User: My target is a bacterial protein with a GreA/GreB transcription elongation factor C-terminal domain. Where does my nanobody sit on it?

Target: MSRAFVKEPDGDVPADEMDLPQSDHPNYVTPAGLAQLQARLDDLEAQKAALAAQGDALETHQALAHLNRDIRYVEGRLERAIPVDLAAQPRERVAFGAIVTVEDSAGKQSDFAIVGEDEADVDAGKVSYVSPLARALMEAEVGDSITWKRPAGDLALEVVAIRYPEES

Starting nanobody: QVQLQESGGGLVQAGGSLRLSCAASGFLIFFADMGWYRQAPGKEREFVAWIDDDDSINYADSVKGRFTISRDNAKNTVYLQMNSLKPEDTAVYYCARLSKKNGKKKTYWGQGTQVTVSS

Here is the predicted structure of the unmutated complex.
């Protein structure tokens, strides 16, 4: 294809969005969390390739900018990821990656998985390792009582079981 | 099993510098209070430097301005940068971890690394 005209080398980068904020905390990840970050990057790259195949419609420029921003974010998370070997974690006390069963004063039991920041999912019971609940649970043993500080008020919980994802 | 392994000690001339390392295993240092103590022959073990899990730092008066404690969470390692060393800094240096469980404190110690400062 001859380009008799405008000759910016085809290496021009579309106008990008500002970078997304990155956490200052260490990026500890479970094996599943690492896989999820990689899968997210793969998906974003596929979306970018598909968009490039559609040509240069006006709307494509904004979509590329968002994809490039998201790709840079996920690449940064992967580069700084600190994988934690859950098989090496202690079984008698709460550590990163643990699934902890707790019981409140009414006898209600709940499970919480302590995970990396990108893995948090309130509806699935996955709490970030930097959350107040995770900090309160860390290092606890079965039978220990801890206090979960919440906006709705402090909740006392007893640790009744500790397990890791690969044990069921 | 909590293990702390110090390294980086040695013989150095007065006014020189050393950097001690403490590699931790069995726990993530992000969640722990970590520090350095030292013991000269015939003396009690004395506090040198401490870094809390929120990165609050404290030094013994005798080392302020000369020593810097830091940590690298990715390497699970705590450091003690020692500058302007004096003969009175000669000691075995121990890495320490403080457990915060249930309001009870337990201190875990490394094996120690010798620092000798010649005049």
């Amino acid at each position: 294809m001859s380009r008799a005209f405008v000759k910016e080398p085809d290496g021009d980068v579309p106008a990008d969005e500002m970078d997304l904020p990155q956490s200052d905390h260490p990026n500890y990840v479970t094996p599943a969390g690492l896989a999820q970050l990689q899968a997210r990057l793969d998906d974003l790259e596929a979306q970018k390739a598909a968009l490039a195949a559609q040509g240069d419609a006006l709307e494509t420029h904004q979509a590329l900018a968002h994809l490039n921003r998201d790709i840079r974010y996920v690449e940064g998370r992967l580069e700084r990821a600190i994988p934690v070997d859950l098989a090496a974690q202690p079984r008698e006390r709460v550590a990163f990656g643990a699934i902890v069963t707790v019981e409140d004063s009414a006898g209600k039991q709940s499970d919480f998985a302590i995970v990396g920041e990108d893995e948090a999912d309130v509806d699935a019971g996955k709490v970030s390792y930097v959350s107040p609940l995770a900090r309160a649970l860390m290092e606890a043993e079965v039978g220990d009582s801890i206090t979960w500080k919440r906006p709705a008020g402090d909740l006392a919980l007893e640790v009744v079981a500790i397990r890791y994802p690969e044990e069921s | 099993q909590v293990q702390l392994q110090e390294s980086g000690g040695g013989l150095v001339q007065a006014g020189g510098s050393l950097r001690l390392s403490c590699a931790a295993s069995g726990f993530l240092i992000f969640f722990a209070d970590m520090g350095w103590y030292r013991q000269a022959p015939g003396k009690e073990r004395e506090f040198v430097a401490w870094i809390d899990d929120d990165d609050s730092i404290n030094y013994a008066d005798s080392v302020k301005g000369r020593f810097t404690i830091s940590r690298d969470n990715a390497k699970n390692t705590v450091y003690l940068q020692m500058n302007s060393l004096k003969p009175e800094d000669t000691a075995v240096y121990y890495c320490a971890r403080l457990s915060k469980k249930n309001g009870k404190k337990k201190t875990y110690w490394g094996q120690g690394t010798q620092v000798t400062v010649s005049s």

Advisor: The site is mostly loops, with an aromatic patch at target Tyr28 and Tyr129 and an acidic stretch at Glu139, Glu141 and Asp144. The binder's CDR1 loop covers the patch, and CDR3 faces the acids. Numbering runs sequentially along each chain, without an antibody scheme. All structures and binding effects here are computed by a model, not measured.

User: What does R97H+K101E do in the binder?

Advisor: Arg97 forms a salt bridge with target Glu139, which Lys101 only grazes. Predicted binding is about the same, so the starting design remains the current lead. His97 loses the bridge and Glu101 sits near the like-charged target Glu92. The pose shifts, though, and new CDR3 bonds to target Glu141 and Asp144 may compensate.

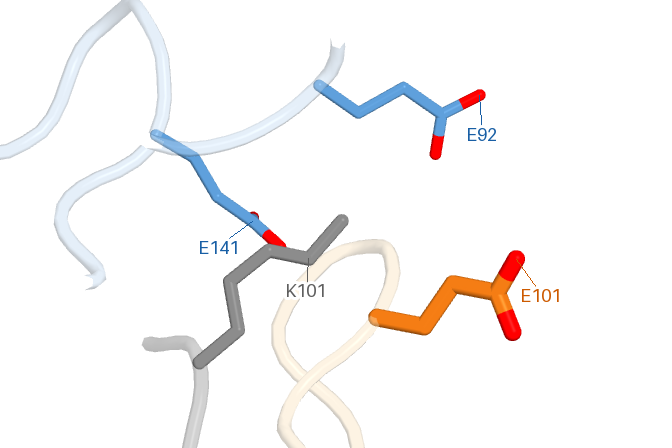
K101E near target Glu92 and Glu141, with the old binder laid onto the new pose, the old side chain gray, the new one orange and target residues blue. In every panel, a dashed line is a polar contact in that particular model; some don't hold up in repeat predictions, and the text doesn't count them.

User: And F30L+N102D?

Advisor: Phe30 rests against target Pro26, Tyr28 and Tyr129, while Asn102 hydrogen-bonds to target Asp144. This mutant is far less likely to bind, by the model. No reliable pose emerges, so contacts cannot explain why, though either losing the ring or placing an acid near Asp144 could hurt.

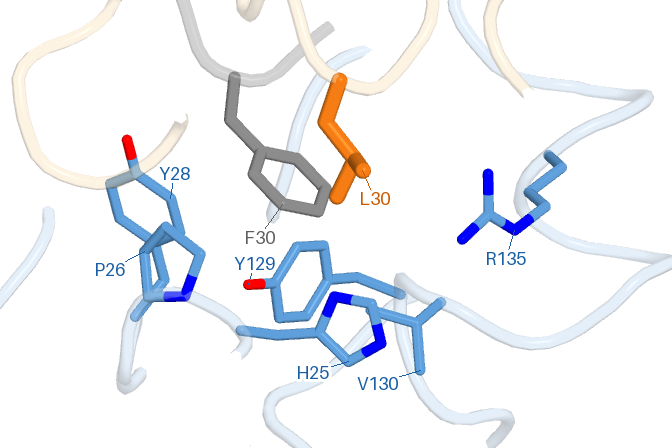
F30L with target Pro26, Tyr28 and Tyr129.

User: What about F30Y?

Advisor: This adds a hydroxyl to the ring lying on that same patch. Predicted binding is stronger, and the mutant becomes the current lead. Tyr30 keeps the packing and gains a hydrogen bond to target His25, which probably accounts for the improvement.

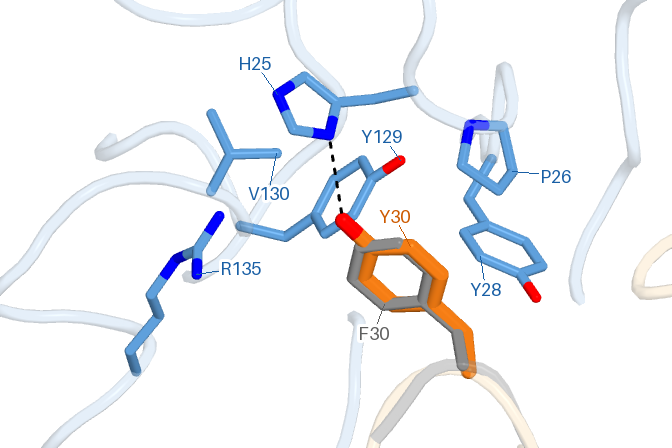
F30Y with target His25, Pro26, Tyr28 and Tyr129.

User: How does R97Y fare?

Advisor: In the current lead, Arg97 pairs with target Glu139 but also lies near the positive target Arg93. Predicted binding is weaker, so the edit is dropped. Tyr97 still hydrogen-bonds to Glu139, but a neutral hydroxyl seems a poor substitute for a charged partner.

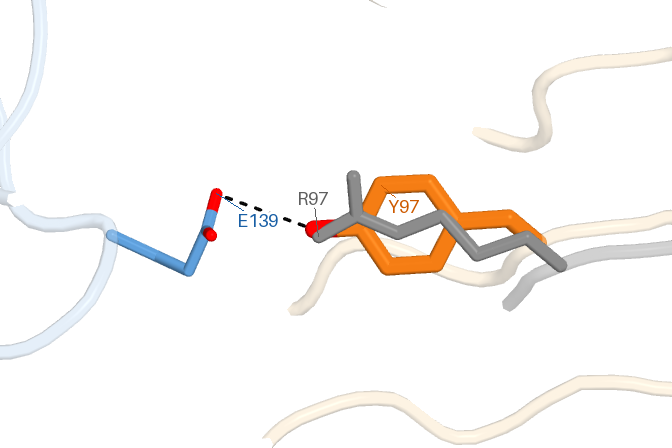
R97Y beside target Glu139.

User: What happens with Y30N?

Advisor: Tyr30 bonds to target His25 and covers Pro26, Tyr28 and Tyr129. With asparagine, predicted binding is much weaker, and Tyr30 stays. The model cannot place this mutant with confidence. Plausibly, a small amide cannot cover the surface that the ring does.

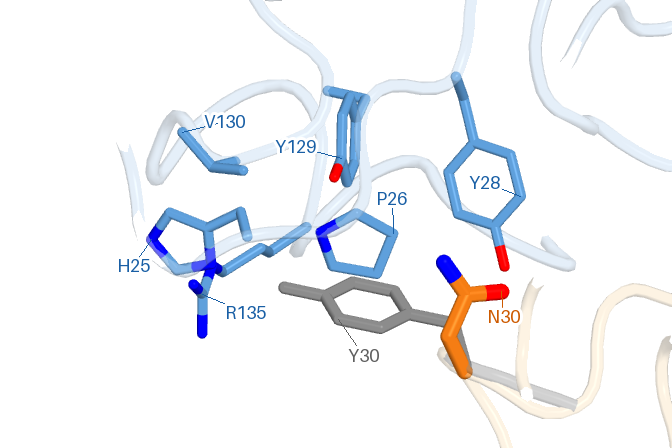
Y30N laid onto the earlier design's pose, with target His25, Pro26, Tyr28 and Tyr129.

User: And R97K+N102G?

Advisor: Arg97 bridges to target Glu139 near Arg93, and Asn102 now only brushes target Asp144. The model rates this mutant more likely to bind, making it the current lead. Lys97 keeps the salt bridge without the close approach to Arg93 in this pose, and Gly102 has no lasting contact. Less repulsion or a more flexible loop could help, but the two edits cannot be separated.

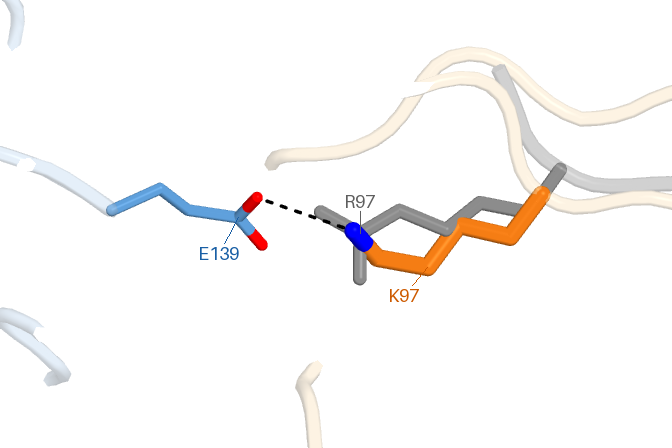
R97K beside target Glu139.

User: What does D52T do?

Advisor: Asp52, in CDR2, makes no consistent contact with the target. Predicted binding is essentially unchanged, and the current lead stands. Thr52 makes none either, which likely explains the indifference.

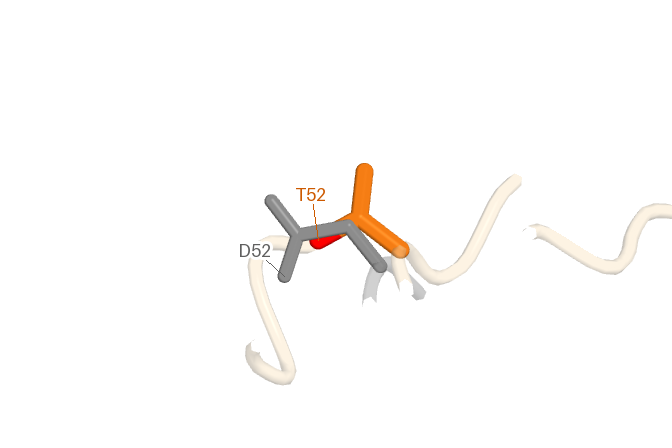
D52T, with no target residue close enough to draw.

User: How about K101F?

Advisor: Lys101 now hydrogen-bonds to the backbone of target Ala136 and lies along Glu139 and Ala140. Predicted binding weakens, so lysine stays. Phe101 meets target Ala140 and Ile146, but that nonpolar contact apparently does not repay the lost bond and charge.

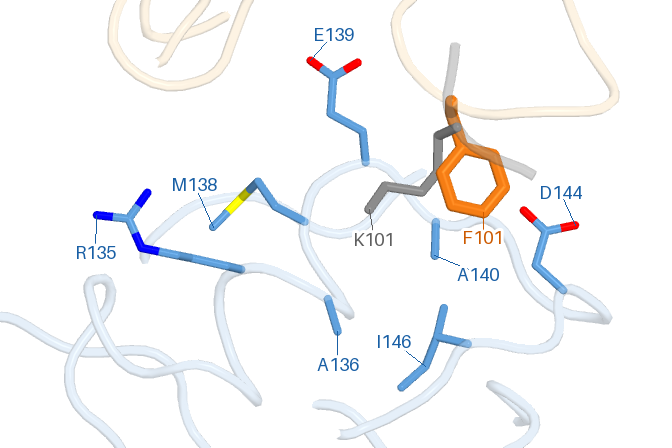
K101F with target Ala136, Glu139, Ala140 and Ile146.

User: And K101V+K104N?

Advisor: Lys101 has those same contacts, while Lys104 forms salt bridges with target Glu141 and Asp144. The mutant is less likely to bind, by the model, and is set aside. Val101 keeps the packing but lacks the backbone bond, and Asn104 has no stable partner. Both edits remove positive charge facing an acidic surface, so either could contribute.

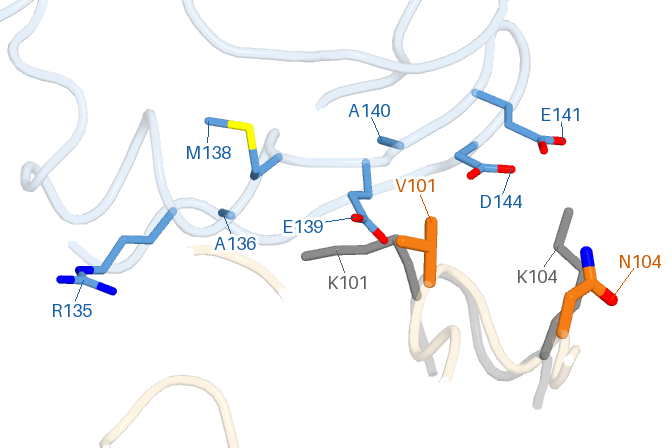
K101V+K104N with target Ala136, Glu139, Ala140, Glu141 and Asp144.

User: What about F27S+F31Y?

Advisor: Phe27 lightly touches target Arg93 and Glu139, and Phe31 sits against target Tyr129 and Met138. Predicted binding is weaker, and neither edit is kept. Ser27 hydrogen-bonds to Glu139, while Tyr31 bonds to the Tyr129 backbone and contacts target Arg135 and Met138. These added bonds do not explain the decline.

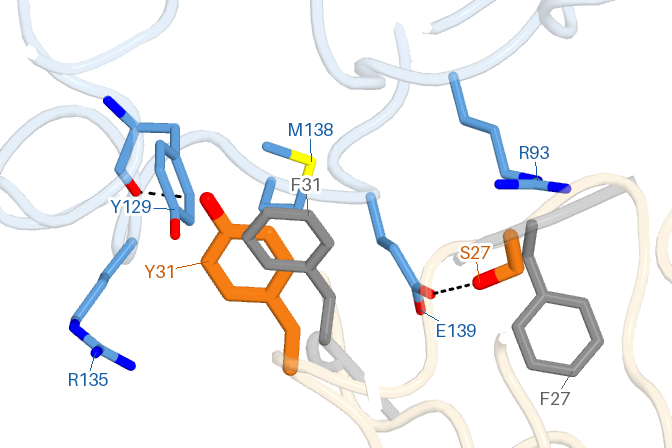
F27S+F31Y with target Arg93, Tyr129, Arg135, Met138 and Glu139.

User: How does K97Y compare?

Advisor: Lys97 holds the salt bridge to target Glu139. Predicted binding is far weaker with tyrosine, so the current lead stands. As before, Tyr97 offers Glu139 only a hydrogen bond, suggesting that the charge matters in this pose.

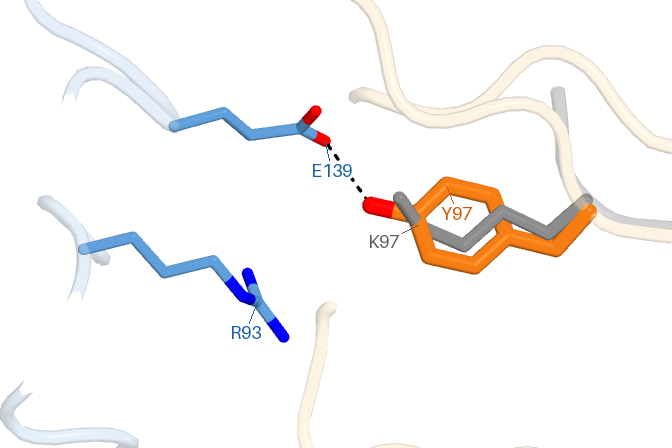
K97Y with target Arg93 and Glu139.

User: And S99Y?

Advisor: Ser99 scarcely reaches target Glu139. By the model, this mutant is far more likely to bind, and it becomes the current lead. Tyr99 lies against target Arg93 and Glu139 and hydrogen-bonds to the Glu139 backbone. Binder Tyr108 also gains a bond to Arg93, while binder Gly26 loses its own. The ring probably fills space that serine leaves empty.

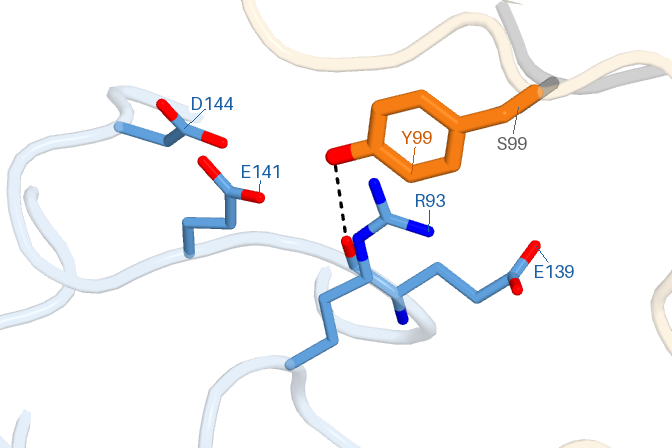
S99Y with target Arg93, Glu139, Glu141 and Asp144.

User: What does Y30F+Y99G do?

Advisor: Tyr30 now bonds to target His25 and Arg135 from its patch, and Tyr99 has the contacts just described. Predicted binding becomes much weaker, so both tyrosines stay. Phe30 still covers the patch but without those bonds, Gly99 hardly meets target Glu139, and binder Lys101 loses its bonds to the target backbone. Each edit removes a feature favored earlier, so both may share the cost.

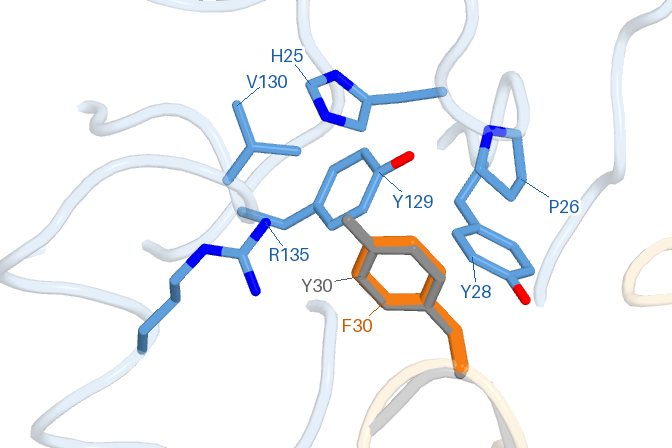
Y30F with target His25, Pro26, Tyr28, Tyr129 and Arg135.

User: What about F31I?

Advisor: Phe31 leans on target Tyr129 and Met138. The mutant is about as likely to bind, by the model, and the current lead keeps Phe31. Ile31 touches only Met138, and binder Tyr30 rearranges its contacts. A nonpolar side chain against Met138 may be enough here.

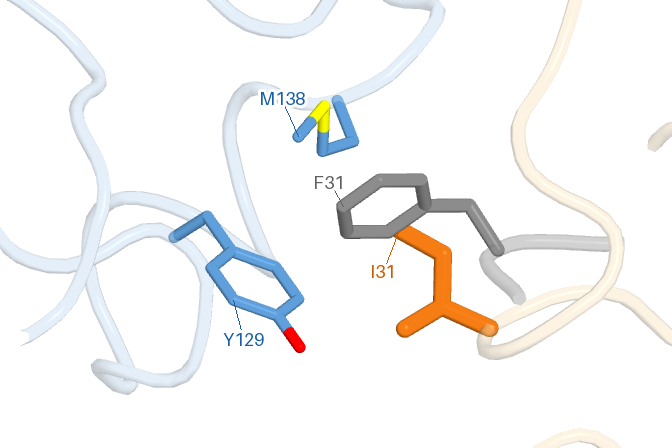
F31I with target Tyr129 and Met138.

User: And K101H+G102Y?

Advisor: Lys101 bonds to the backbones of target Ala136 and Met138 and touches Ala140, while Gly102 skims target Asp144. Predicted binding is far weaker, and the pair is dropped. His101 keeps only the Ala140 contact, Tyr102 meets target Ile146, and binder Tyr108 loses its bond to target Arg93. Losing either lysine's reach or glycine's flexibility could be responsible.

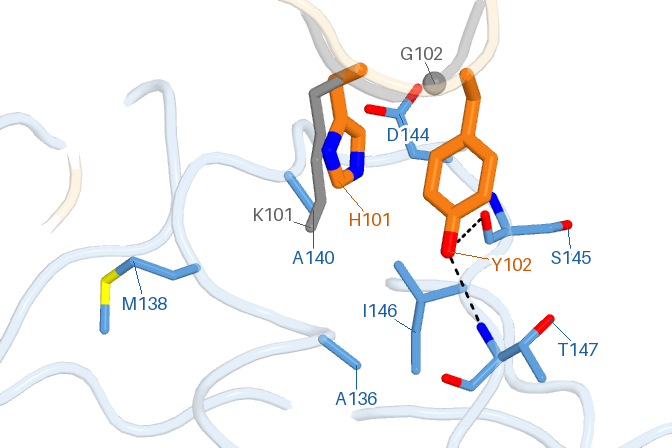
K101H+G102Y with target Ala136, Met138, Ala140, Asp144 and Ile146.

User: How does Y108W fare?

Advisor: Tyr108 hydrogen-bonds to target Arg93. The model finds the mutant much less likely to bind, so tyrosine stays. Trp108 has no settled contact, and binder Tyr99 loses both its packing against Arg93 and its bond to the target Glu139 backbone. The bulkier ring, which lacks the hydroxyl, may disturb that whole arrangement.

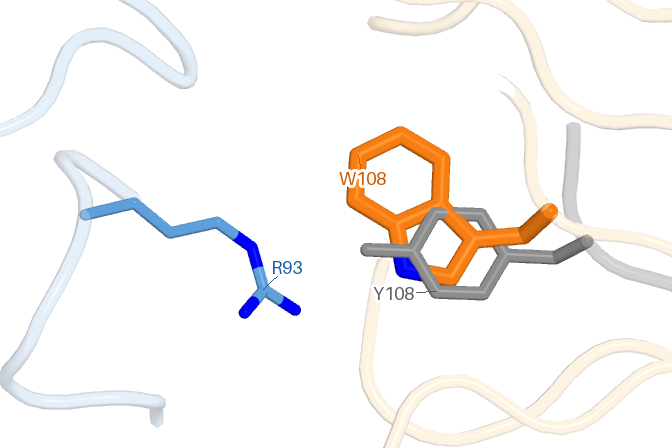
Y108W with target Arg93.

User: What happens with Y99R?

Advisor: Tyr99 rests on target Arg93 and Glu139 and bonds to the latter's backbone. Predicted binding is much weaker, and the edit is not kept. Arg99 retains the backbone bond and adds salt bridges to target Glu139, Glu141 and Asp144. However, the packing against Arg93 goes, as does binder Tyr108's bond to it. These may matter more than extra charge pairs, which must compete with water.

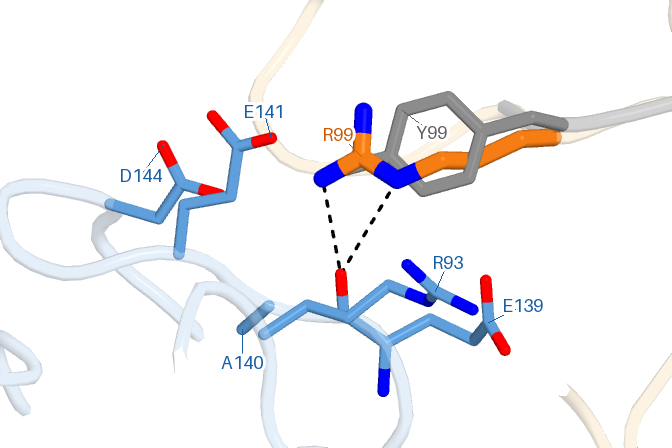
Y99R with target Arg93, Glu139, Glu141 and Asp144.

User: And G26Y+Y99E?

Advisor: Binder Gly26 just reaches target Pro90, and Tyr99 engages target Arg93 and Glu139. This mutant is far less likely to bind, by the model, leaving the current lead in place. Tyr26 contacts target Ala88. Glu99 forms a salt bridge with Arg93 but sits near target Glu139 and Glu141. Repulsion and the missing ring are plausible causes, though Tyr26 may contribute.

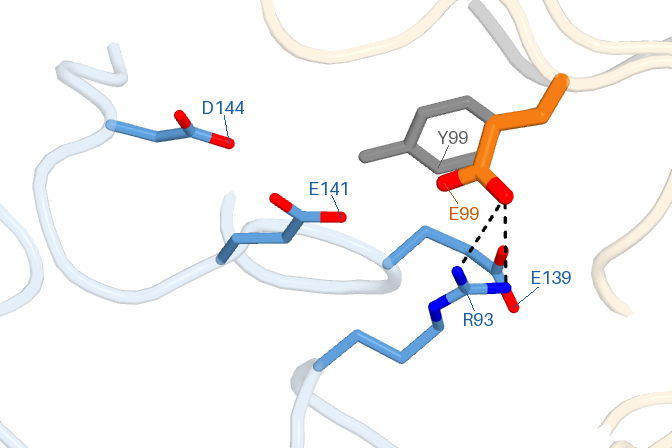
Y99E with target Arg93, Glu139, Glu141 and Asp144.

User: Which design comes out best overall?

Advisor: It is the one carrying F30Y+R97K+S99Y+N102G. Its predicted binding is far stronger than the starting design's, and its interface is modelled with confidence.

Final nanobody: QVQLQESGGGLVQAGGSLRLSCAASGFLIYFADMGWYRQAPGKEREFVAWIDDDDSINYADSVKGRFTISRDNAKNTVYLQMNSLKPEDTAVYYCAKLYKKGGKKKTYWGQGTQVTVSS

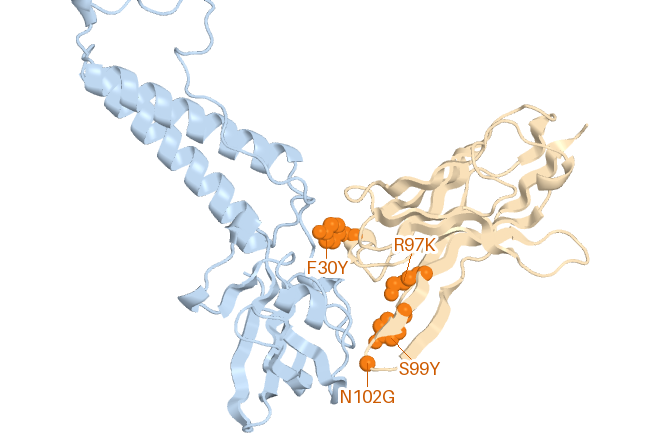
The whole final complex, with the target pale blue, the binder pale orange and side chains that differ from the start as orange spheres.

User: So what does this target want from a binder?

Advisor: The predictions favor tyrosines that both pack and hydrogen-bond at binder positions 30 and 99. Tyr30 covers target Pro26, Tyr28 and Tyr129 while bonding to His25 and Arg135. Tyr99 fits against target Arg93 and Glu139, apparently supported by binder Tyr108.

They also favor binder lysines along the acidic stretch: Lys97 for target Glu139, Lys101 for the target backbone at Ala136 and Met138, and probably Lys104 for target Glu141 and Asp144. Neither Lys104 nor Gly102 is tested alone. Binder position 31 accepts either phenylalanine or isoleucine, and position 52 appears to matter little.

By the model, avoid losing the ring at binder position 30 or 99, and avoid tyrosine at 97, phenylalanine at 101 and tryptophan at 108. Arginine at 99 is disfavored too, despite its added salt bridges.